Student: The target is a DUF3077 domain-containing protein from Pseudomonas.

Target sequence: MPDYRPLPSFTPAGKPVLYVDASQNALELYESAQERLDAARQLALVLFCGDQQLDDSRVFAAFHLLLSDAAGLYEAAFAQYGQRVLPAG

Starting minibinder: SDEEKPEERAKKDEKILKEMTFFFLDKLEKGKYNSLQVSDVLIAAVRAFLVSSKDKETFKKIIEKLEILKEKYKDNKEAVESLEEMIERVKNN

This is the structural model for those sequences.
Amino acid sequence: MPDYRPLPSFTPAGKPVLYVDASQNALELYESAQERLDAARQLALVLFCGDQQLDDSRVFAAFHLLLSDAAGLYEAAFAQYGQRVLPAG
Amino acid sequence: SDEEKPEERAKKDEKILKEMTFFFLDKLEKGKYNSLQVSDVLIAAVRAFLVSSKDKETFKKIIEKLEILKEKYKDNKEAVESLEEMIERVKNN
């Protein structure tokens, strides 16, 4: 049975648009979180390796989106793991 | 049956999140940013780290950094409010 949970939005007008199905395979939820985290890390390396100060608020909003989604996906993966029942013997 | 348990994976990600958190806090300290940029960094990096970690020694270091940032951004009331709110969140984690 699906368990749709909204992912957070950073904007004041933001209604949730993206949902994660927390009933999905916990490892796949966890790997999806890791993809966002790694994307954020790689983007930071590219943007800040050149000594330029980035003043565009959209750059920090991009990091906000990636890392907030990662946190929501981690929470969904951990919730499924915490709900796991031992197999009936 | 999985090669890694979720707790072990979270520990690996904890290290990456810790590194990114201090990276962004250092950027705020060395640069000049507005309150929206400060708030985005705090929400994106510090909060994500708090989800993954119970490392109280690192929490103490994060609070020290946030206090330094409060002094740097003291003339920006909205930035100070965001920093104070995050300090309390770290303390209560």

Tutor: Every structure and binding outcome here is a computed prediction, not a measurement.

Student: What does the binder mutation F23Y do?

Tutor: F23 rests against target F48. With tyrosine, the design ranks worse than the start, which remains the incumbent, our best so far. No reliable pose emerges, but the added hydroxyl may suit this nonpolar contact poorly.

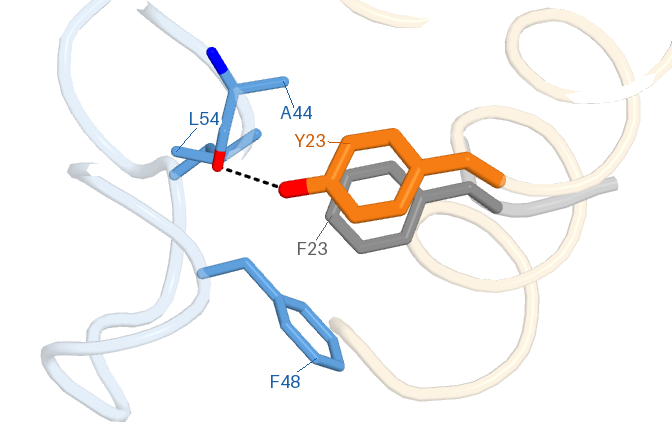
F23Y near target A44, F48 and L54, with the old side chain gray, the new one orange and target residues blue. In every panel, a dashed line is a polar contact in that particular model; the description keeps to bonds found in a majority of the models.

Student: How about L36V with A44P?

Tutor: Binder L36 has no stable target contact, while A44 lies against target H64 and L67. Predicted binding is weaker, and the pose is uncertain. Proline may disrupt the binder's second helix, though neither mutation is tested alone.

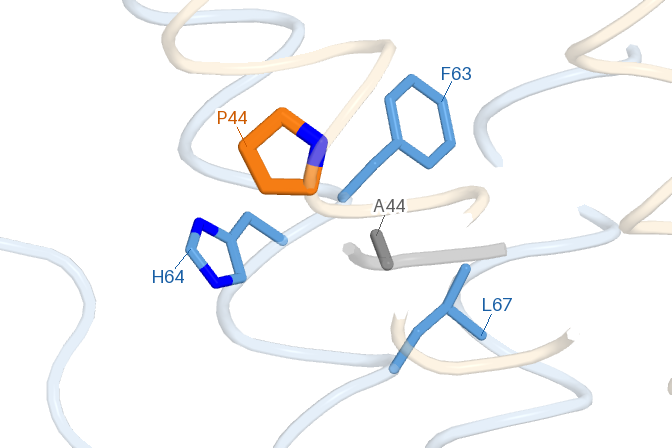
A44P laid onto the earlier pose, near target F63, H64 and L67.

Student: And D13W with Q37I?

Tutor: D13 hydrogen-bonds to target Q34 and Y74, and Q37 to the backbone of target D55. This design ranks worse and cannot be placed reliably. Losing either set of polar contacts could be responsible.

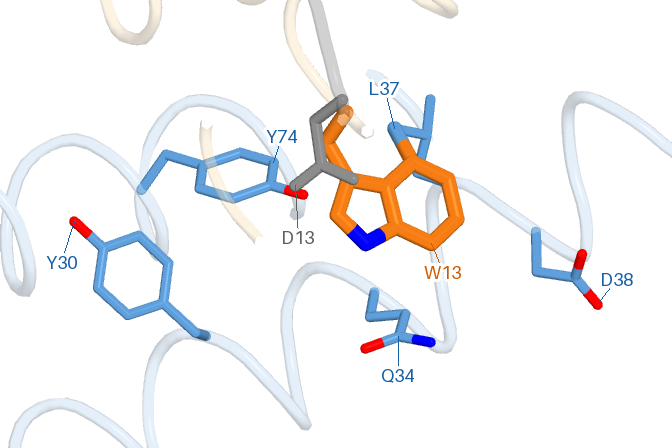
D13W among target Y30, Q34, L37 and Y74.

Student: What about M20S with D40M?

Tutor: M20 touches target A40 and R41; D40 touches target F60 and hydrogen-bonds to H64. Predicted affinity decreases. Without a dependable pose, I can only suggest that serine gives up packing and methionine a hydrogen bond.

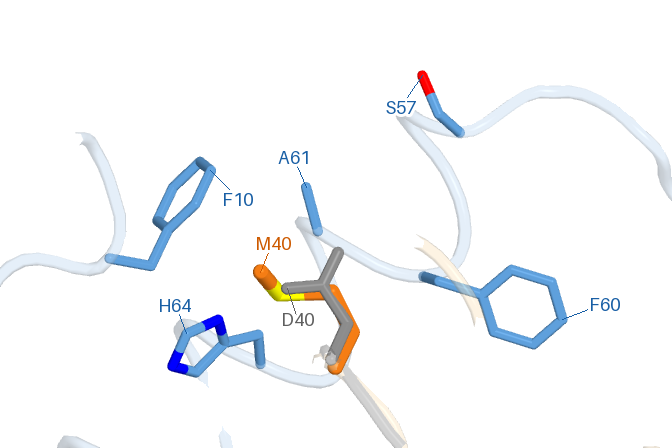
D40M laid onto the earlier pose, near target F60, A61 and H64.

Student: What does D13H do alone?

Tutor: Besides its hydrogen bonds, D13 contacts target L37. Histidine is predicted to weaken binding. Its placement is unclear, but a ring may fail to reproduce the small carboxylate's bonding geometry.

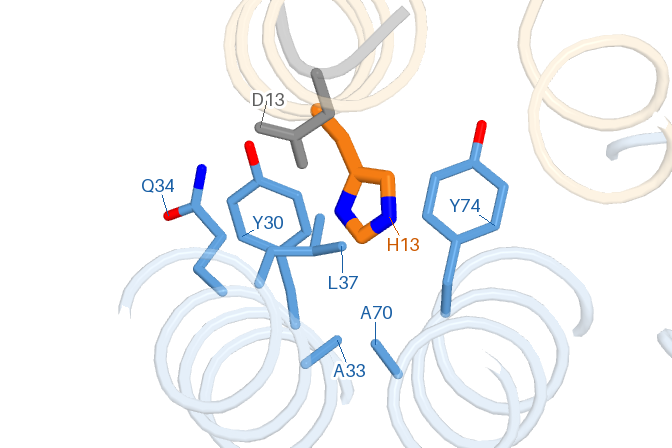
D13H near target Y30, Q34, L37 and Y74.

Student: And A44L?

Tutor: Replacing the alanine beside target H64 and L67 gives a design that is inferior by the score. There is no trustworthy pose, though leucine plausibly crowds a tight gap between helices.

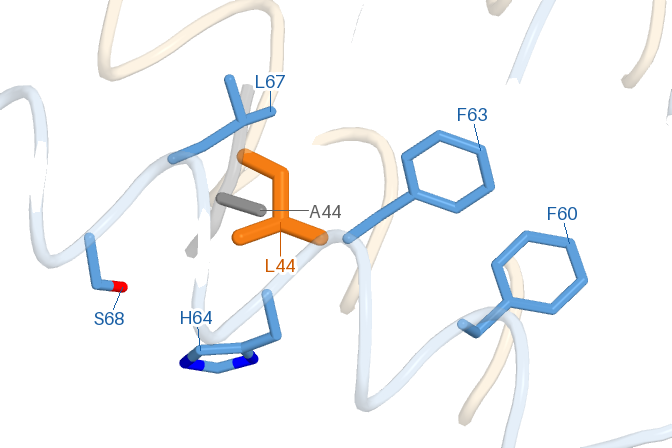
A44L beside target H64, L67 and S68.

Student: What happens with A10N?

Tutor: A10, in the binder's first helix, only grazes target Y30. Predicted binding is stronger, and this becomes the incumbent. Asparagine settles against Y30, probably because it reaches farther.

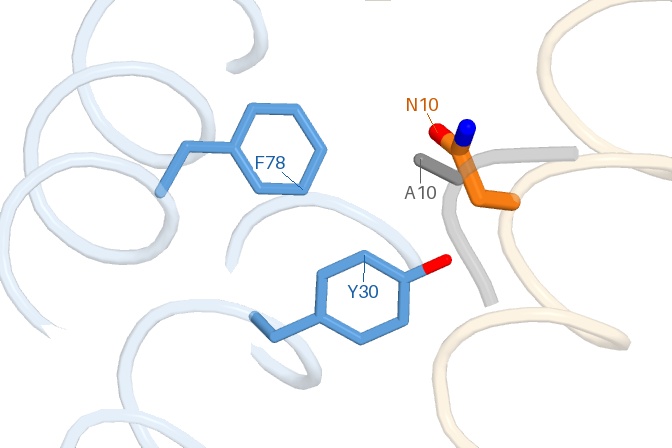
A10N near target Y30 and F78.

Student: What if P6I and A44G are added?

Tutor: P6 touches target Y81, and binder A44 meets target H64 and L67. The design ranks far better, so both mutations carry forward. I6 nestles among target A26, L27, Y30, F78 and Y81, G44 makes only faint contact, and binder N10 gains a hydrogen bond to target Y30. Isoleucine may fill a hydrophobic patch while glycine eases crowding, but their shares are unknown.

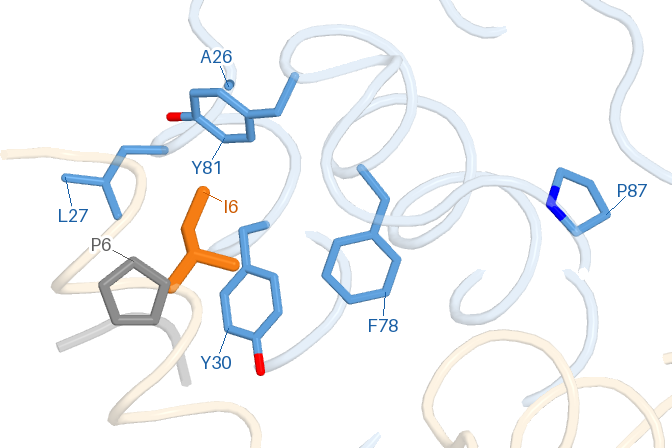
P6I among target A26, L27, Y30, F78 and Y81.

Student: How do D2N and R9K fare?

Tutor: D2 hydrogen-bonds to target N25 and touches L27; R9 forms a salt bridge with target E31 and a hydrogen bond with Q34. Predicted binding is about the same, so the incumbent stays. N2 keeps its position's contacts and K9 keeps the bridge, which may be enough.

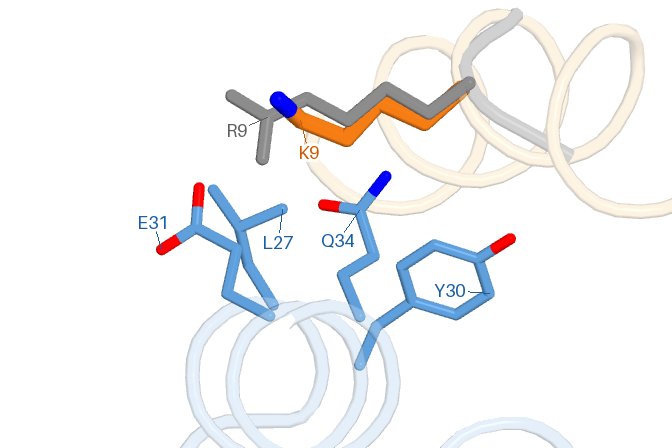
R9K near target L27, Y30, E31 and Q34.

Student: And L17F?

Tutor: L17 leans on target L37. Predicted affinity decreases sharply. Phenylalanine also reaches target L67, but binder I6 loses target F78, and binder R47 loses target S68 and A71. The larger ring may push the surrounding interface out of alignment.

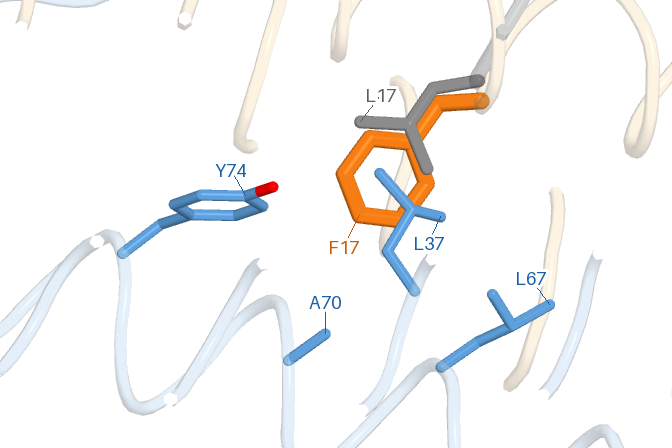
L17F among target L37, L67, A70 and Y74.

Student: What about K5A?

Tutor: K5 just brushes target L27. The ranking hardly moves, and the incumbent stays. Alanine makes no lasting contact, suggesting that the lysine contributes little.

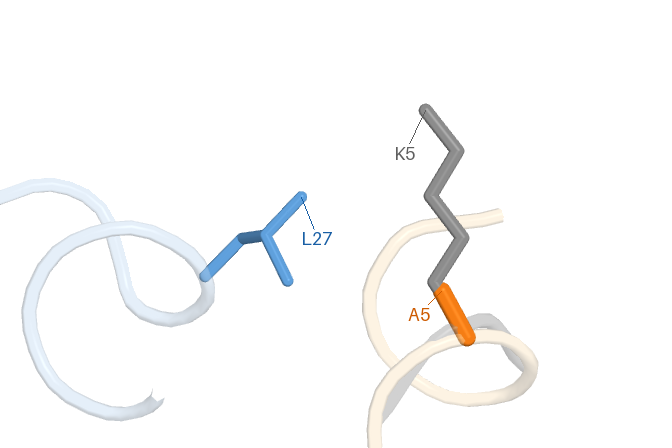
K5A beside target L27.

Student: And R9K by itself?

Tutor: R9 touches target Y30 as well as E31 and Q34. Predicted affinity is essentially unchanged, so arginine stays. Lysine loses the Q34 hydrogen bond but keeps the E31 salt bridge, so the charge probably matters more.

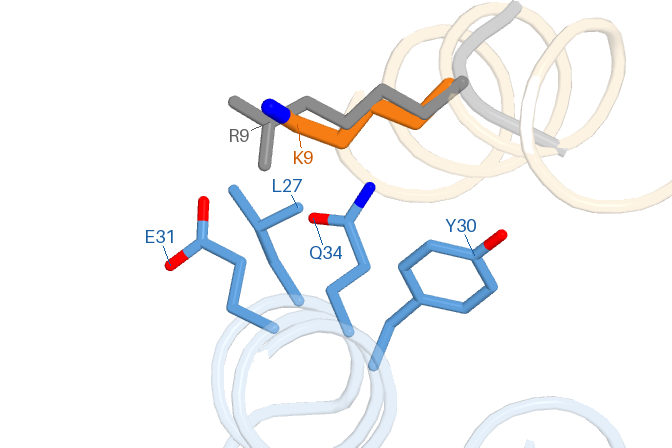
R9K beside target L27, Y30, E31 and Q34.

Student: What does Y33F do?

Tutor: Y33, in a binder loop, lies against target D55 and F60. The design is about level by the score and is not kept. Phenylalanine retains only F60, suggesting that the hydroxyl is dispensable.

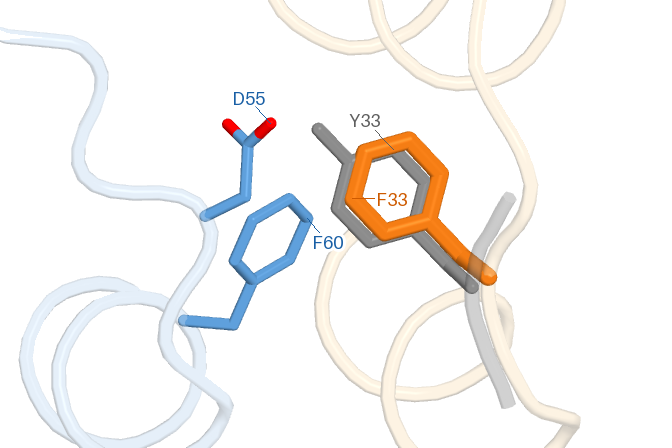
Y33F near target D55 and F60.

Student: How about N10T with K91H?

Tutor: N10 both hydrogen-bonds to and rests on target Y30; K91 has no regular target partner. The pair ranks worse. T10 keeps only the backbone hydrogen bond, and H91 stays out of contact. The looser hold on Y30 is the likelier cause, though it is not isolated.

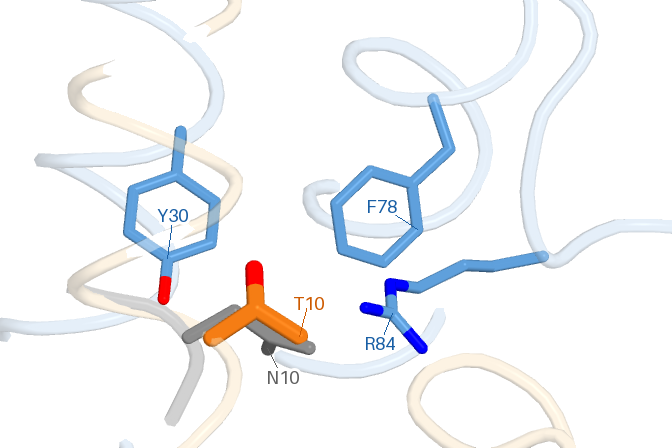
N10T near target Y30, F78 and R84.

Student: And D13Y with R47Y?

Tutor: D13 now hydrogen-bonds to target Y30, Q34 and Y74. R47 bonds to the backbone of target S68 and forms a salt bridge with E75. Predicted binding is far weaker. Y13 lies against target A33, L37, A70 and Y74 and bonds to A70's backbone, while Y47 disengages. The new packing apparently cannot replace the lost polar contacts.

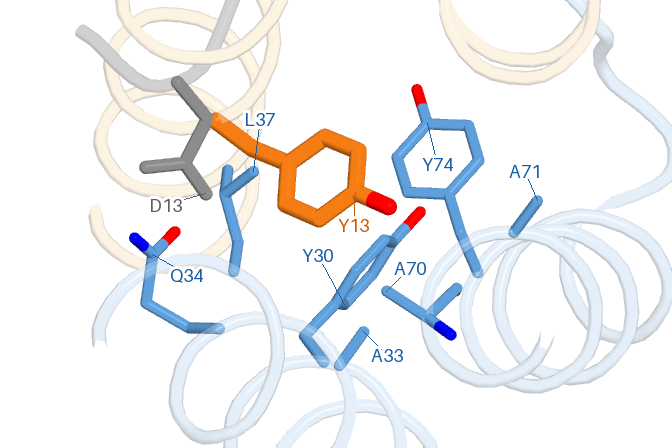
D13Y among target Y30, Q34, L37, A70 and Y74.

Student: What about E3K with S52V?

Tutor: E3 touches target Y81 and forms a salt bridge with R84; S52 skims target Y74 and F78. Predicted affinity increases, making this the incumbent. K3 keeps only Y81, while V52 presses against both aromatic rings. That hydrophobic contact may outweigh the lost bridge, but neither mutation can take sole credit.

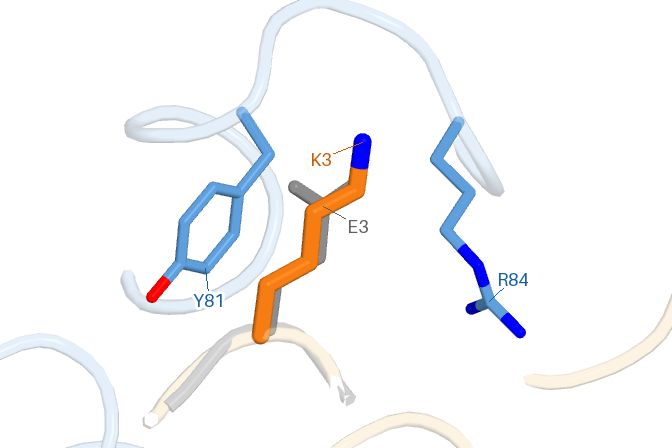
E3K beside target Y81 and R84.

Student: How do A45L and K54F fare?

Tutor: A45 scarcely reaches target L67, and K54, in a loop, touches target R84. The design ranks far worse. L45 gains nothing, F54 loses contact, and binder N10 and L17 lose packing against target Y30 and L37, respectively. Added bulk may shift the binder's helices, but the contacts leave the cause unclear.

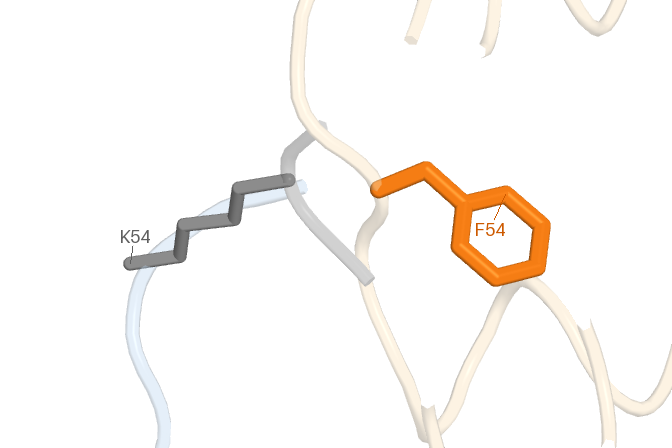
K54F with the old binder laid onto the new pose and no target residue close enough to draw.

Student: And D13Y with D40F?

Tutor: D13 bonds to target Y30, Q34 and Y74, and D40 to target H64 and the backbone of A61. The pair is predicted to weaken binding greatly. Y13 bonds instead to the backbone of target A70 and A71, while F40 touches target F60, A61 and H64 without hydrogen bonds. Either site may need a compact polar group.

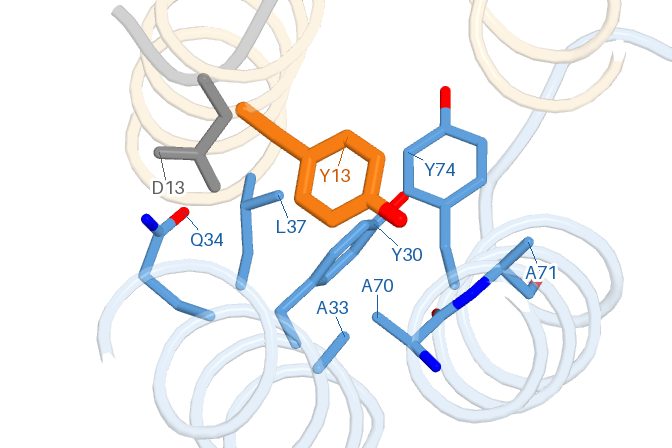
D13Y near target Y30, Q34, A70, A71 and Y74.

Student: What about D40L with V51N?

Tutor: D40 has those same bonds, and V51 rests on target Y74, E75 and F78. This design is far inferior by the score. L40 packs without hydrogen bonding, N51 trades its packing for a bond to target A71's backbone, and binder R47 loses target S68 and A71. Each swap plausibly puts unsuitable polarity at its site.

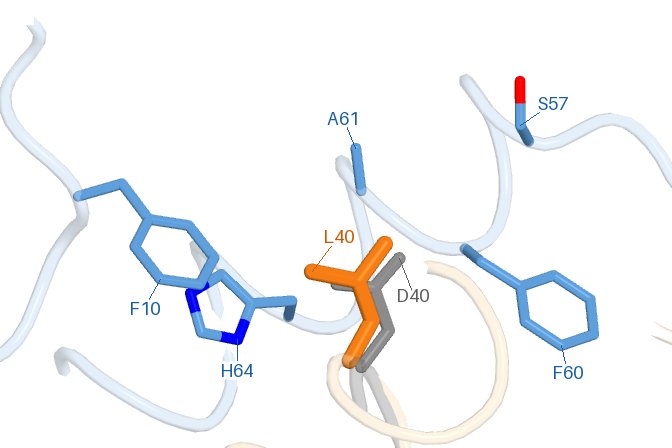
D40L near target F60, A61 and H64.

Student: Which design is best overall?

Tutor: The one carrying E3K, P6I, A10N, A44G and S52V. It ranks far better than the start and has a confidently predicted interface.

Final sequence: SDKEKIEERNKKDEKILKEMTFFFLDKLEKGKYNSLQVSDVLIGAVRAFLVVSKDKETFKKIIEKLEILKEKYKDNKEAVESLEEMIERVKNN

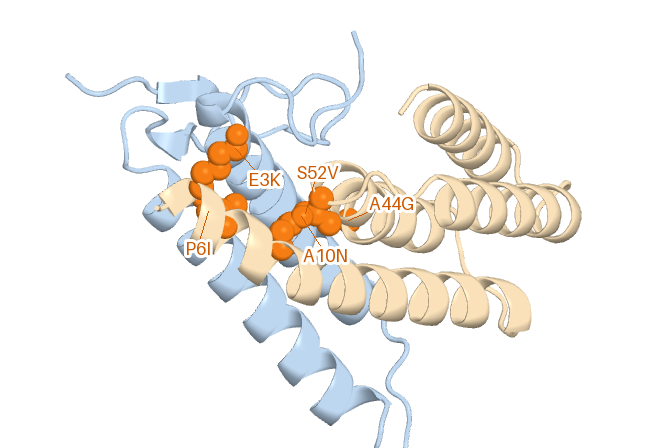
The final complex, with the target pale blue, the binder pale orange and side chains that differ from the start as orange spheres.

Student: So what does this target want from a binder?

Tutor: The predictions favor branched hydrophobic side chains against the target's aromatic residues: binder I6 by target Y30 and Y81, and binder V51 and V52 by target Y74 and F78. Binder L17 and F23 extend the nonpolar contact to target L37 and F48.

They also favor compact hydrogen-bonding residues at binder positions 10, 13 and 40, facing target Y30, Q34, Y74 and H64, and positive charges at binder 9 and 47, opposite target E31 and E75. Position 44 appears to need a very small residue. The evidence for positions 6, 40, 47, 51 and 52 comes only from paired mutations, so it is less certain.

In the binder, alanine at 5, lysine at 9 and phenylalanine at 33 are tolerated. The predictions argue against rings at 13 and 17, tyrosine at 23, leucine or probably proline at 44, and, more tentatively, nonpolar replacements at 40.